# Residue Replacements in a Minibinder for a DUF1203 Protein

The target was a DUF1203 domain-containing protein from Stenotrophomonas.

Target sequence: MASFLLSGIDPGPLQALFDLDAAGLAAHGAARRVADSERGFPCRVSLRDAAVGEELLLLPYWHQPAASPYRASGPVFIRRDAVPARLAIDEVPPYVARRLISLRAYDHDDCIVAAEVMDGTQVAGWLHAQLDDHSVAYVHLHNARYGCYFCRADRVD

Starting binder sequence: GEEEVDDLVREMLAYFAYRLPLGADPDEMLERYKKLSPESQRAVLEVYRKYFEENPEAYEEFLKKR

The predicted pose of the binder on its target:
């Protein structure tokens, strides 16, 4: 059975956007938020829920930028000063485990070839099975309820 | 000129929209930028300038792809 690694997005220059005022953020399609609940503000960089009181940006993100019918963007949160998630091989963090997850397996042409919805505590088995099939290139995990992109799984040899 | 500055700003907005995979159209971003106060415009350009200073490889990529 193939192993997997979950990863968040690379923050790149996104952290610098925190220095902008509301109008400058809006020019980038972004907005500042402060977390006001324990689970409402999942950061896609660190793959952790922001603590109440922490600052985030809400911004549009091309989570599937491919030239295919599955090209898609949607809102993501990133937390100020977030460090990219450093997960172990086959690790499923609480960020995923505590939610209902929509899984989308993509082939090497960036088209969906398999999909499921399941409790986040069950995703590891599905990921192992799908990534054992070498026609599957990677898997995206979304929040099943809200539809937002969460993270990506890649095969690890 | 003013047209040359607008072209440079558009190119920078397009580069950052692409580099950040922002789900925003660079032409729409330019229109929003033009409506900002001069102070807000300077803040946006300062963020880009600081990013390029801290990431010279990104600046070289931007110049080559113009």
């Amino acid at each position: 059975m193939a192993s997997f690694l979950l990863s968040g997005i690379d923050p790149g220059p996104l952290q610098a956007l925190f220095d902008l005022d509301a109008a400058g953020l809006a020019a980038h399609g972004a907005a500042r938020r402060v977390a006001d609940s324990e689970r409402g503000f999942p950061c896609r960089v660190s793959l952790r829920d922001a603590a109440v009181g922490e600052e985030l940006l809400l911004l549009p993100y091309w989570h599937q930028p491919a030239a295919s019918p599955y090209r898609a963007s949607g809102p993501v949160f990133i937390r100020r000063d977030a460090v990219p998630a450093r997960l172990a091989i086959d690790e499923v963090p609480p960020y995923v485990a505590r939610r209902l997850i929509s899984l989308r397996a993509y082939d090497h042409d960036d088209c969906i070839v398999a999909a499921e919805v399941m409790d986040g505590t069950q995703v590891a088995g599905w990921l192992h099975a799908q990534l054992d099939d070498h026609s599957v290139a990677y898997v995206h995990l979304h929040n099943a309820r809200y539809g937002c992109y969460f993270c990506r799984a890649d095969r690890v040899d | 000129g003013e047209e040359e500055v607008d072209d440079l700003v558009r190119e920078m907005l397009a580069y950052f929209a692409y580099r950040l995979p922002l789900g925003a159209d660079p032409d729409e971003m330019l229109e929003r930028y033009k409506k900002l106060s001069p102070e807000s415009q300077r803040a946006v350009l300062e963020v880009y300038r600081k990013y390029f200073e801290e990431n010279p490889e990104a600046y070289e990529e931007f110049l080559k792809k113009r």

All structures, and the effect of every replacement, were inferred from computational predictions rather than measured.

## 1. G23A

Gly23, in the loop after the binder's first helix, formed a backbone hydrogen bond with Pro60 in a strand of the target. Replacing it with alanine was predicted to strengthen binding greatly. Alanine kept the bond and also packed against target Pro60 and Trp62. Its methyl group probably filled a small space beside these rings, and it may have stiffened the loop. This design became the parent sequence.

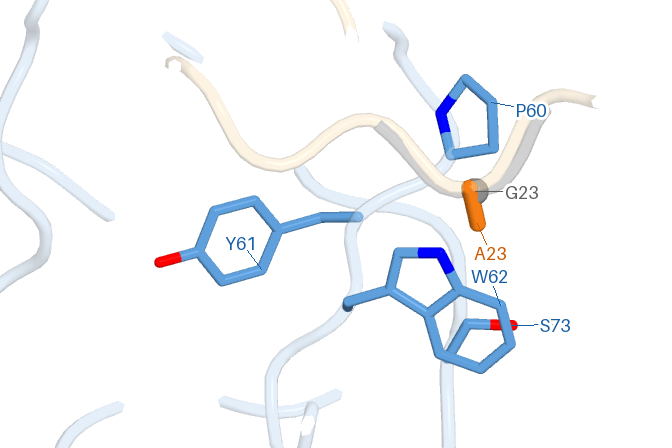
G23A near target Pro60, Tyr61 and Trp62, with the old side chain in gray, the new one in orange and target residues in blue. Dashes in these pictures mark polar contacts in a single prediction; the text counts only contacts that most of the models share.

## 2. Y51R

Tyr51, in the binder's third helix, rested against target Pro13. Arginine here was predicted to weaken binding sharply, and the parent sequence was kept. Arginine still reached Pro13, but binder Phe16 and Arg19 lost contact with that residue. A flat aromatic ring probably covered the nonpolar proline better than a flexible, charged chain could.

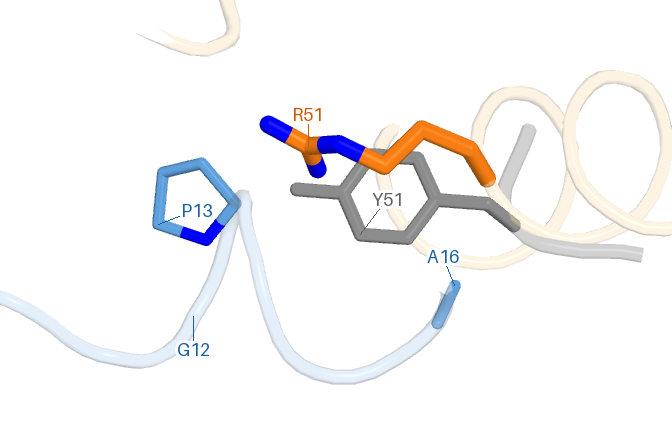
Y51R beside target Gly12, Pro13 and Ala16.

## 3. L13A/M29F/L36Q

In the binder, Leu13 of the first helix grazed target His28, Met29 of the second helix packed against it, and Leu36 of the following loop touched target Ala23. Predicted binding became much weaker with the three replacements, and none was kept. Ala13 made no lasting contact, Phe29 met target Ala27 and His28, and Gln36 stayed against target Ala23. A cavity at position 13, a rigid ring at 29 or a polar group at 36 could each have contributed.

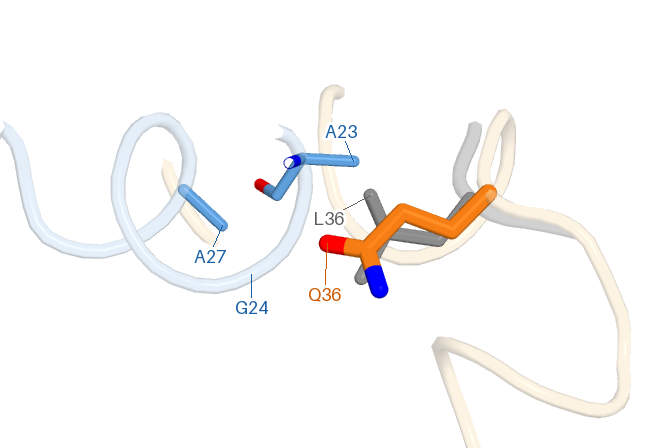
L36Q beside target Ala23, Gly24 and Ala27.

## 4. M29S

Binder Met29, which lay against target His28, was next replaced alone. Serine was predicted to weaken binding and was not retained. It formed a hydrogen bond to the backbone of target Ala27, but neither it nor binder Leu22 packed against His28, although binder Leu13 now did. The new polar bond apparently did not make up for the lost cover over the histidine ring.

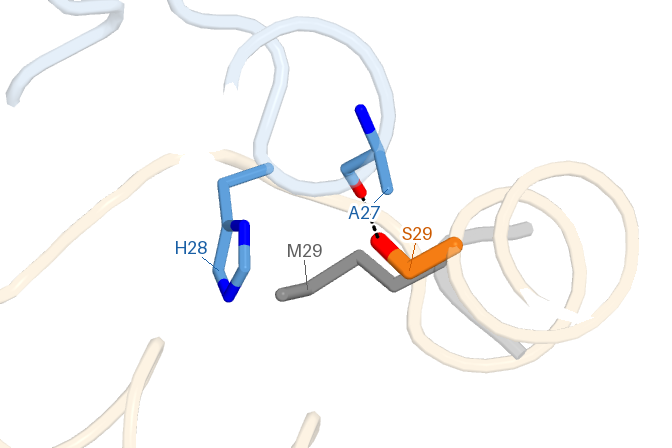
M29S next to target Ala27 and His28.

## 5. L22F

From the binder's first loop, Leu22 contacted target His28, Leu59 and Pro60, while its backbone hydrogen-bonded to target Trp62. The prediction for phenylalanine was a large weakening of binding, so leucine stayed. The ring kept the hydrogen bond in place and reached target Leu14 and Leu17, but lost Pro60. Although it touched more residues, it may have been too bulky to sit well between the target's helices and strand.

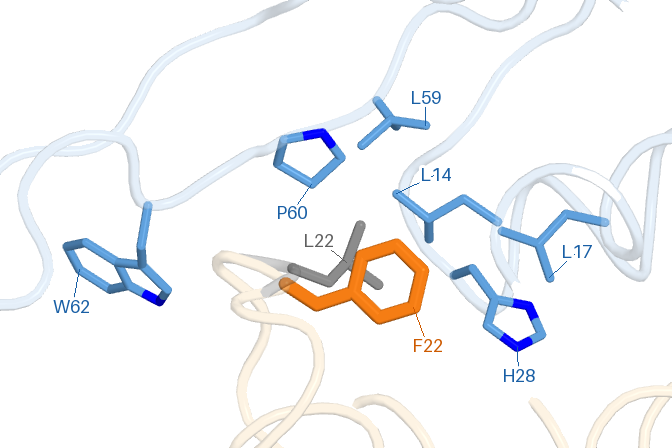
L22F among target Leu14, Leu17, His28, Leu59, Pro60 and Trp62.

## 6. L22V/A24V/Y51F

Binder Leu22 bridged target His28, Leu59 and Pro60, its loop neighbor Ala24 brushed target His28 and Trp62, and binder Tyr51 covered target Pro13. Together, the replacements were predicted to weaken binding, and the parent sequence stood. Val22 retained only Pro60 and lost the hydrogen bond to Trp62. Val24 made only glancing contacts, while Phe51 remained on Pro13. The shorter reach of Val22 was a plausible cause, though it was not tested alone.

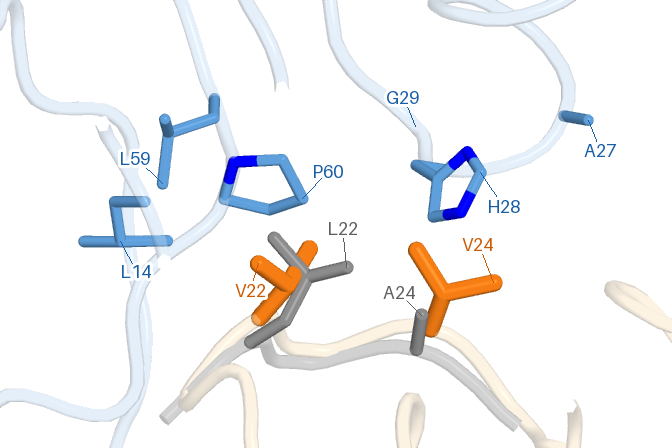
L22V/A24V near target Leu14, His28, Leu59 and Pro60.

## 7. A23M/R32M/L36F

Binder Ala23 lay against target Pro60 and Trp62, and binder Leu36 against target Ala23. Arg32, in the binder's second helix, hydrogen-bonded to the backbone of target Ala26 and touched target Ala27. This combination was predicted to weaken binding severely and was discarded. The binder could not be placed reliably on the target, so no contacts were available to explain the loss.

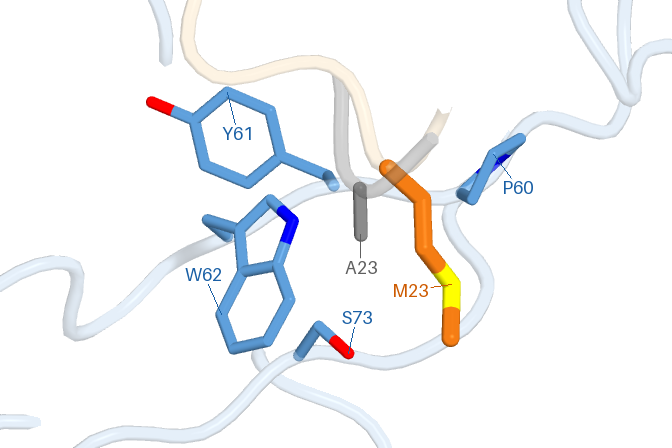
A23M with target Pro60, Tyr61, Trp62 and Ser73.

## 8. M29L

This design exchanged binder Met29, a packing partner of target His28, for the similarly sized leucine. Binding was predicted to weaken greatly, and methionine was retained. Leucine still touched His28, but the hydrogen bond from binder Arg32 moved from target Ala26 to Ala27, and binder Pro21 no longer packed against target Trp62. Taken with the serine result, this suggested a need for a long, unbranched side chain that could cover His28 without shifting its neighbors.

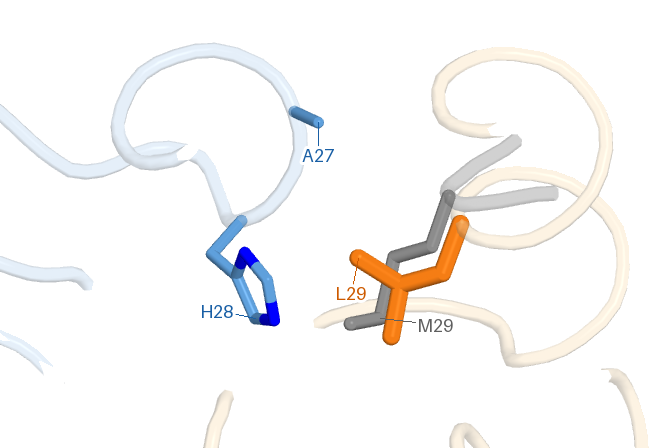
M29L next to target Ala27 and His28.

## 9. A23N

Binder Ala23 made a backbone hydrogen bond with target Pro60 and nestled against that residue and Trp62. Asparagine brought a large predicted weakening of binding and was rejected. It preserved those contacts and added a hydrogen bond to target Ser73, yet binder Phe16 and Arg19 lost target Pro13, and binder Pro21 lost its packing against Trp62. Making room for the larger polar group probably displaced other parts of the interface.

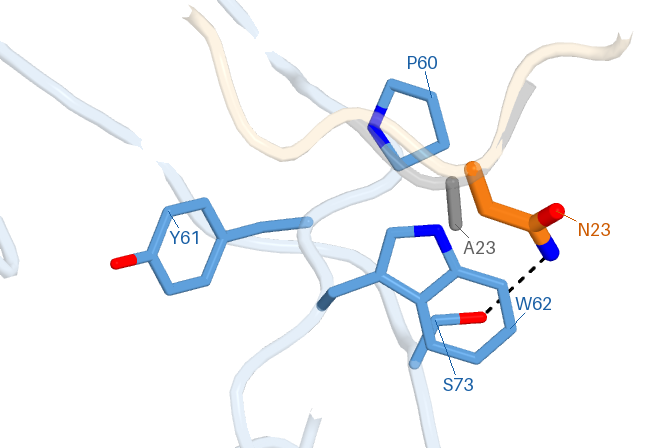
A23N with target Pro60, Tyr61, Trp62 and Ser73.

## 10. A23V

The same binder alanine, beside target Pro60 and Trp62, was then changed to valine. This replacement was predicted to weaken binding markedly, leaving the parent sequence unchanged. Valine kept the contacts of alanine and added target Tyr61, so the contacts alone did not explain the result. Across the residues tried here, the simplest inference was that the site had room for a methyl group and little more.

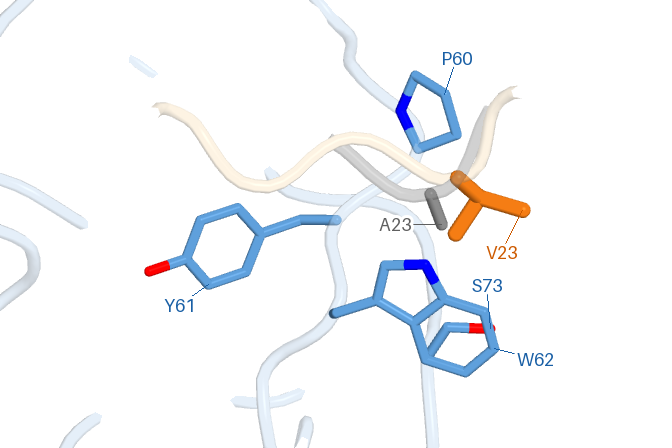
A23V with target Pro60, Tyr61, Trp62 and Ser73.

## 11. P21G

Pro21, in the binder's first loop, packed against target Tyr61 and Trp62 and shared a backbone hydrogen bond with the latter. Glycine was predicted to strengthen binding. The side-chain packing disappeared, but the hydrogen bond survived, and binder Leu20 gained contact with target Leu17. Freed from the proline ring, the loop may have settled more easily along the target strand. P21G joined G23A in the parent sequence.

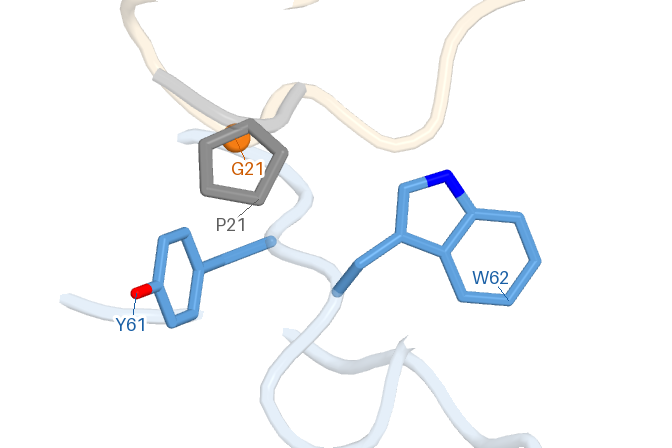
P21G beside target Tyr61 and Trp62.

## 12. L20A/K35A/L36A

Leu20, at the end of the binder's first helix, touched target Pro13, Leu14 and Leu17. Binder Lys35, in the second helix, had no persistent target contact, and binder Leu36 met target Ala23. Changing all three to alanine was predicted to strengthen binding, and the design became the parent sequence.

Ala20 kept Pro13 and Leu14, Ala35 remained out of contact, and Ala36 only skimmed target Ala23. Meanwhile, binder Phe16 gained target Leu17 and His28, and binder Leu22 gained target Leu14. Smaller side chains may have let these nonpolar residues seat more closely, but the gain could not be assigned to any one replacement.

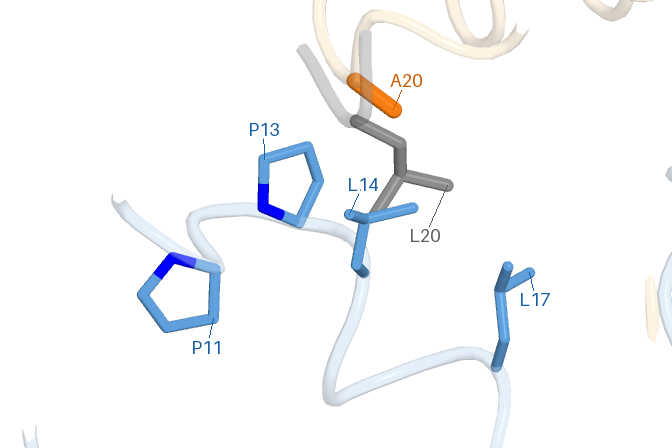
L20A near target Pro11, Pro13, Leu14 and Leu17.

## 13. F16Y

Phe16, in the binder's first helix, now lay among target Pro13, Leu17 and His28. Tyrosine was predicted to weaken binding drastically and was not carried forward. No dependable bound arrangement emerged to show why. One possibility was that the added hydroxyl fitted poorly in a snug, largely nonpolar site.

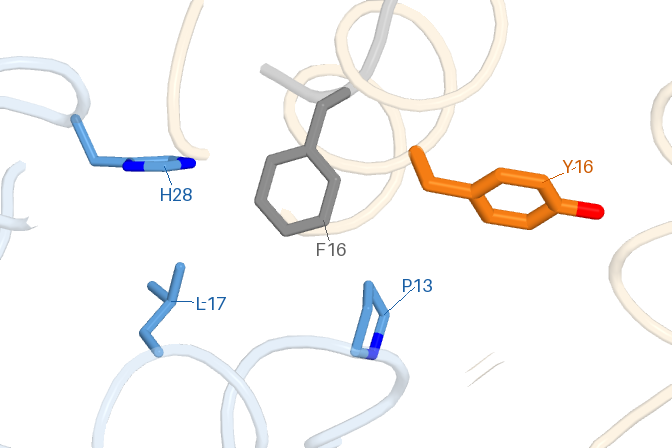
F16Y among target Pro13, Leu17 and His28.

## 14. F16Y/R19K/Y48F

Besides binder Phe16 in that site, this design altered Arg19, which grazed target Pro13 from the first helix, and Tyr48, which hydrogen-bonded to target His28 from the third. Much weaker binding was predicted, and the parent sequence was retained. Tyr16 kept the ring's contacts and hydrogen-bonded to the backbone of Pro13. Lys19 made no stable contact, and Phe48, lacking a hydroxyl, lost the bond to His28. Because F16Y had been damaging alone, the cost of the other two replacements remained uncertain.

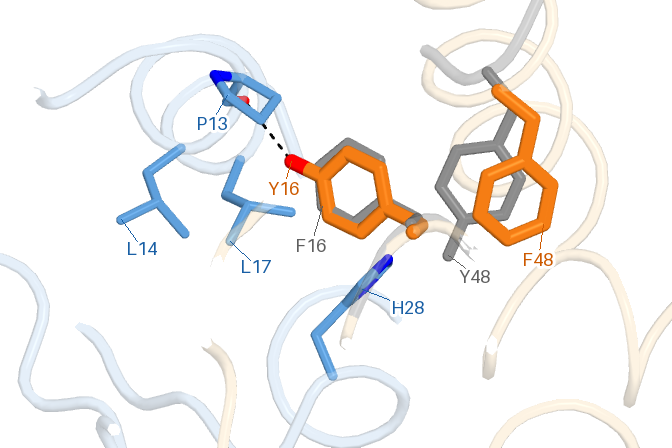
F16Y/Y48F with target Pro13, Leu14, Leu17 and His28.

## 15. L13F/L22I/A43G

Binder Leu13 lightly touched target His28, binder Leu22 packed against target Leu14, His28 and Leu59, and Ala43 in the binder's third helix brushed target Leu20. Predicted binding was essentially unchanged, and the replacements were not adopted. Ile22 kept only Leu14, and Gly43 stayed at the margin. Binder Phe13 and Tyr48 now packed against His28, perhaps offsetting its lost contacts with binder positions 22 and 44.

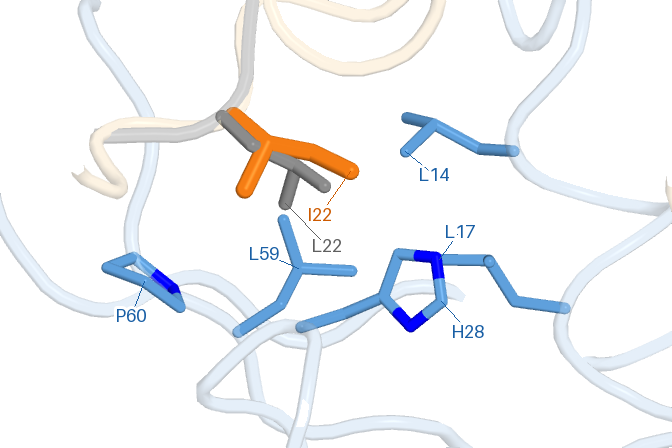
L22I among target Leu14, Leu17, His28, Leu59 and Pro60.

## 16. L13F

Binder Leu13, on the fringe of target His28, was replaced alone. Phenylalanine was predicted to leave binding about the same, so the parent sequence stood. The ring scarcely reached His28; binder Tyr48 gained packing there, while binder Leu22 lost target Leu14. Position 13 seemed too peripheral for extra bulk to help.

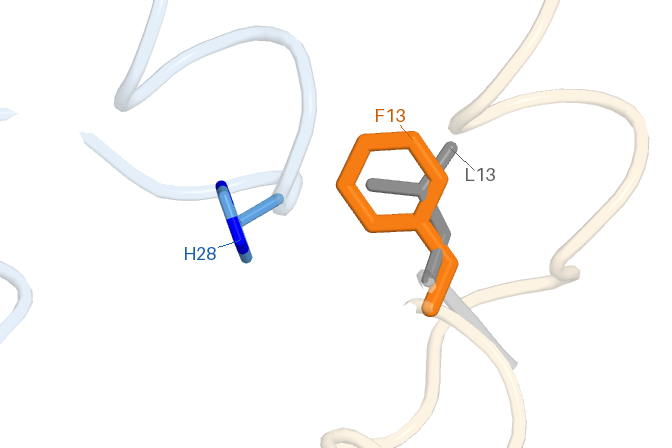
L13F near target His28.

## What the predictions favored

The best design was design 12, which carried L20A/P21G/G23A/K35A/L36A. It was predicted to bind much more strongly than the starting binder, and its interface was modelled with confidence.

Final binder sequence: GEEEVDDLVREMLAYFAYRAGLAADPDEMLERYKAASPESQRAVLEVYRKYFEENPEAYEEFLKKR

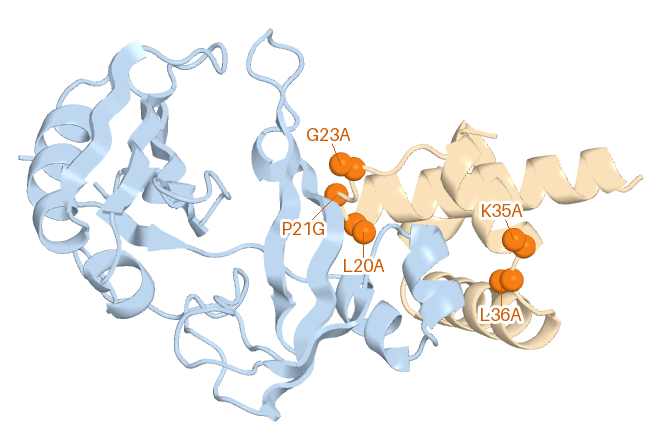
The final complex, with the target in pale blue, the binder in pale orange and side chains that differ from the start as orange spheres.

The predictions favored a binder loop with small residues where its backbone paired with the target strand: glycine at 21, bonded to target Trp62, and alanine at 23, bonded to target Pro60. Between them, a medium-sized aliphatic residue, Leu22, reached target Leu14, His28 and Leu59.

Against the target's helices, they favored mostly nonpolar cover: an unsubstituted aromatic ring at binder position 16, flexible methionine at 29 beside target His28, and an aromatic residue at 51 over target Pro13. Alanines at 20, 35 and 36 helped as a group. Binder Val44 and Val47 packed against target Leu20, while binder Arg32, Ser40 and Tyr48 hydrogen-bonded to target Ala26, Asp21 and His28, respectively, although none of these five positions was tested alone.

The predictions disfavored residues larger than alanine at binder position 23, phenylalanine at 22, tyrosine at 16, serine or leucine at 29, and arginine at 51. Several of these added a hydrogen bond or a contact and still weakened predicted binding, suggesting that close fit mattered more to this target than additional interactions.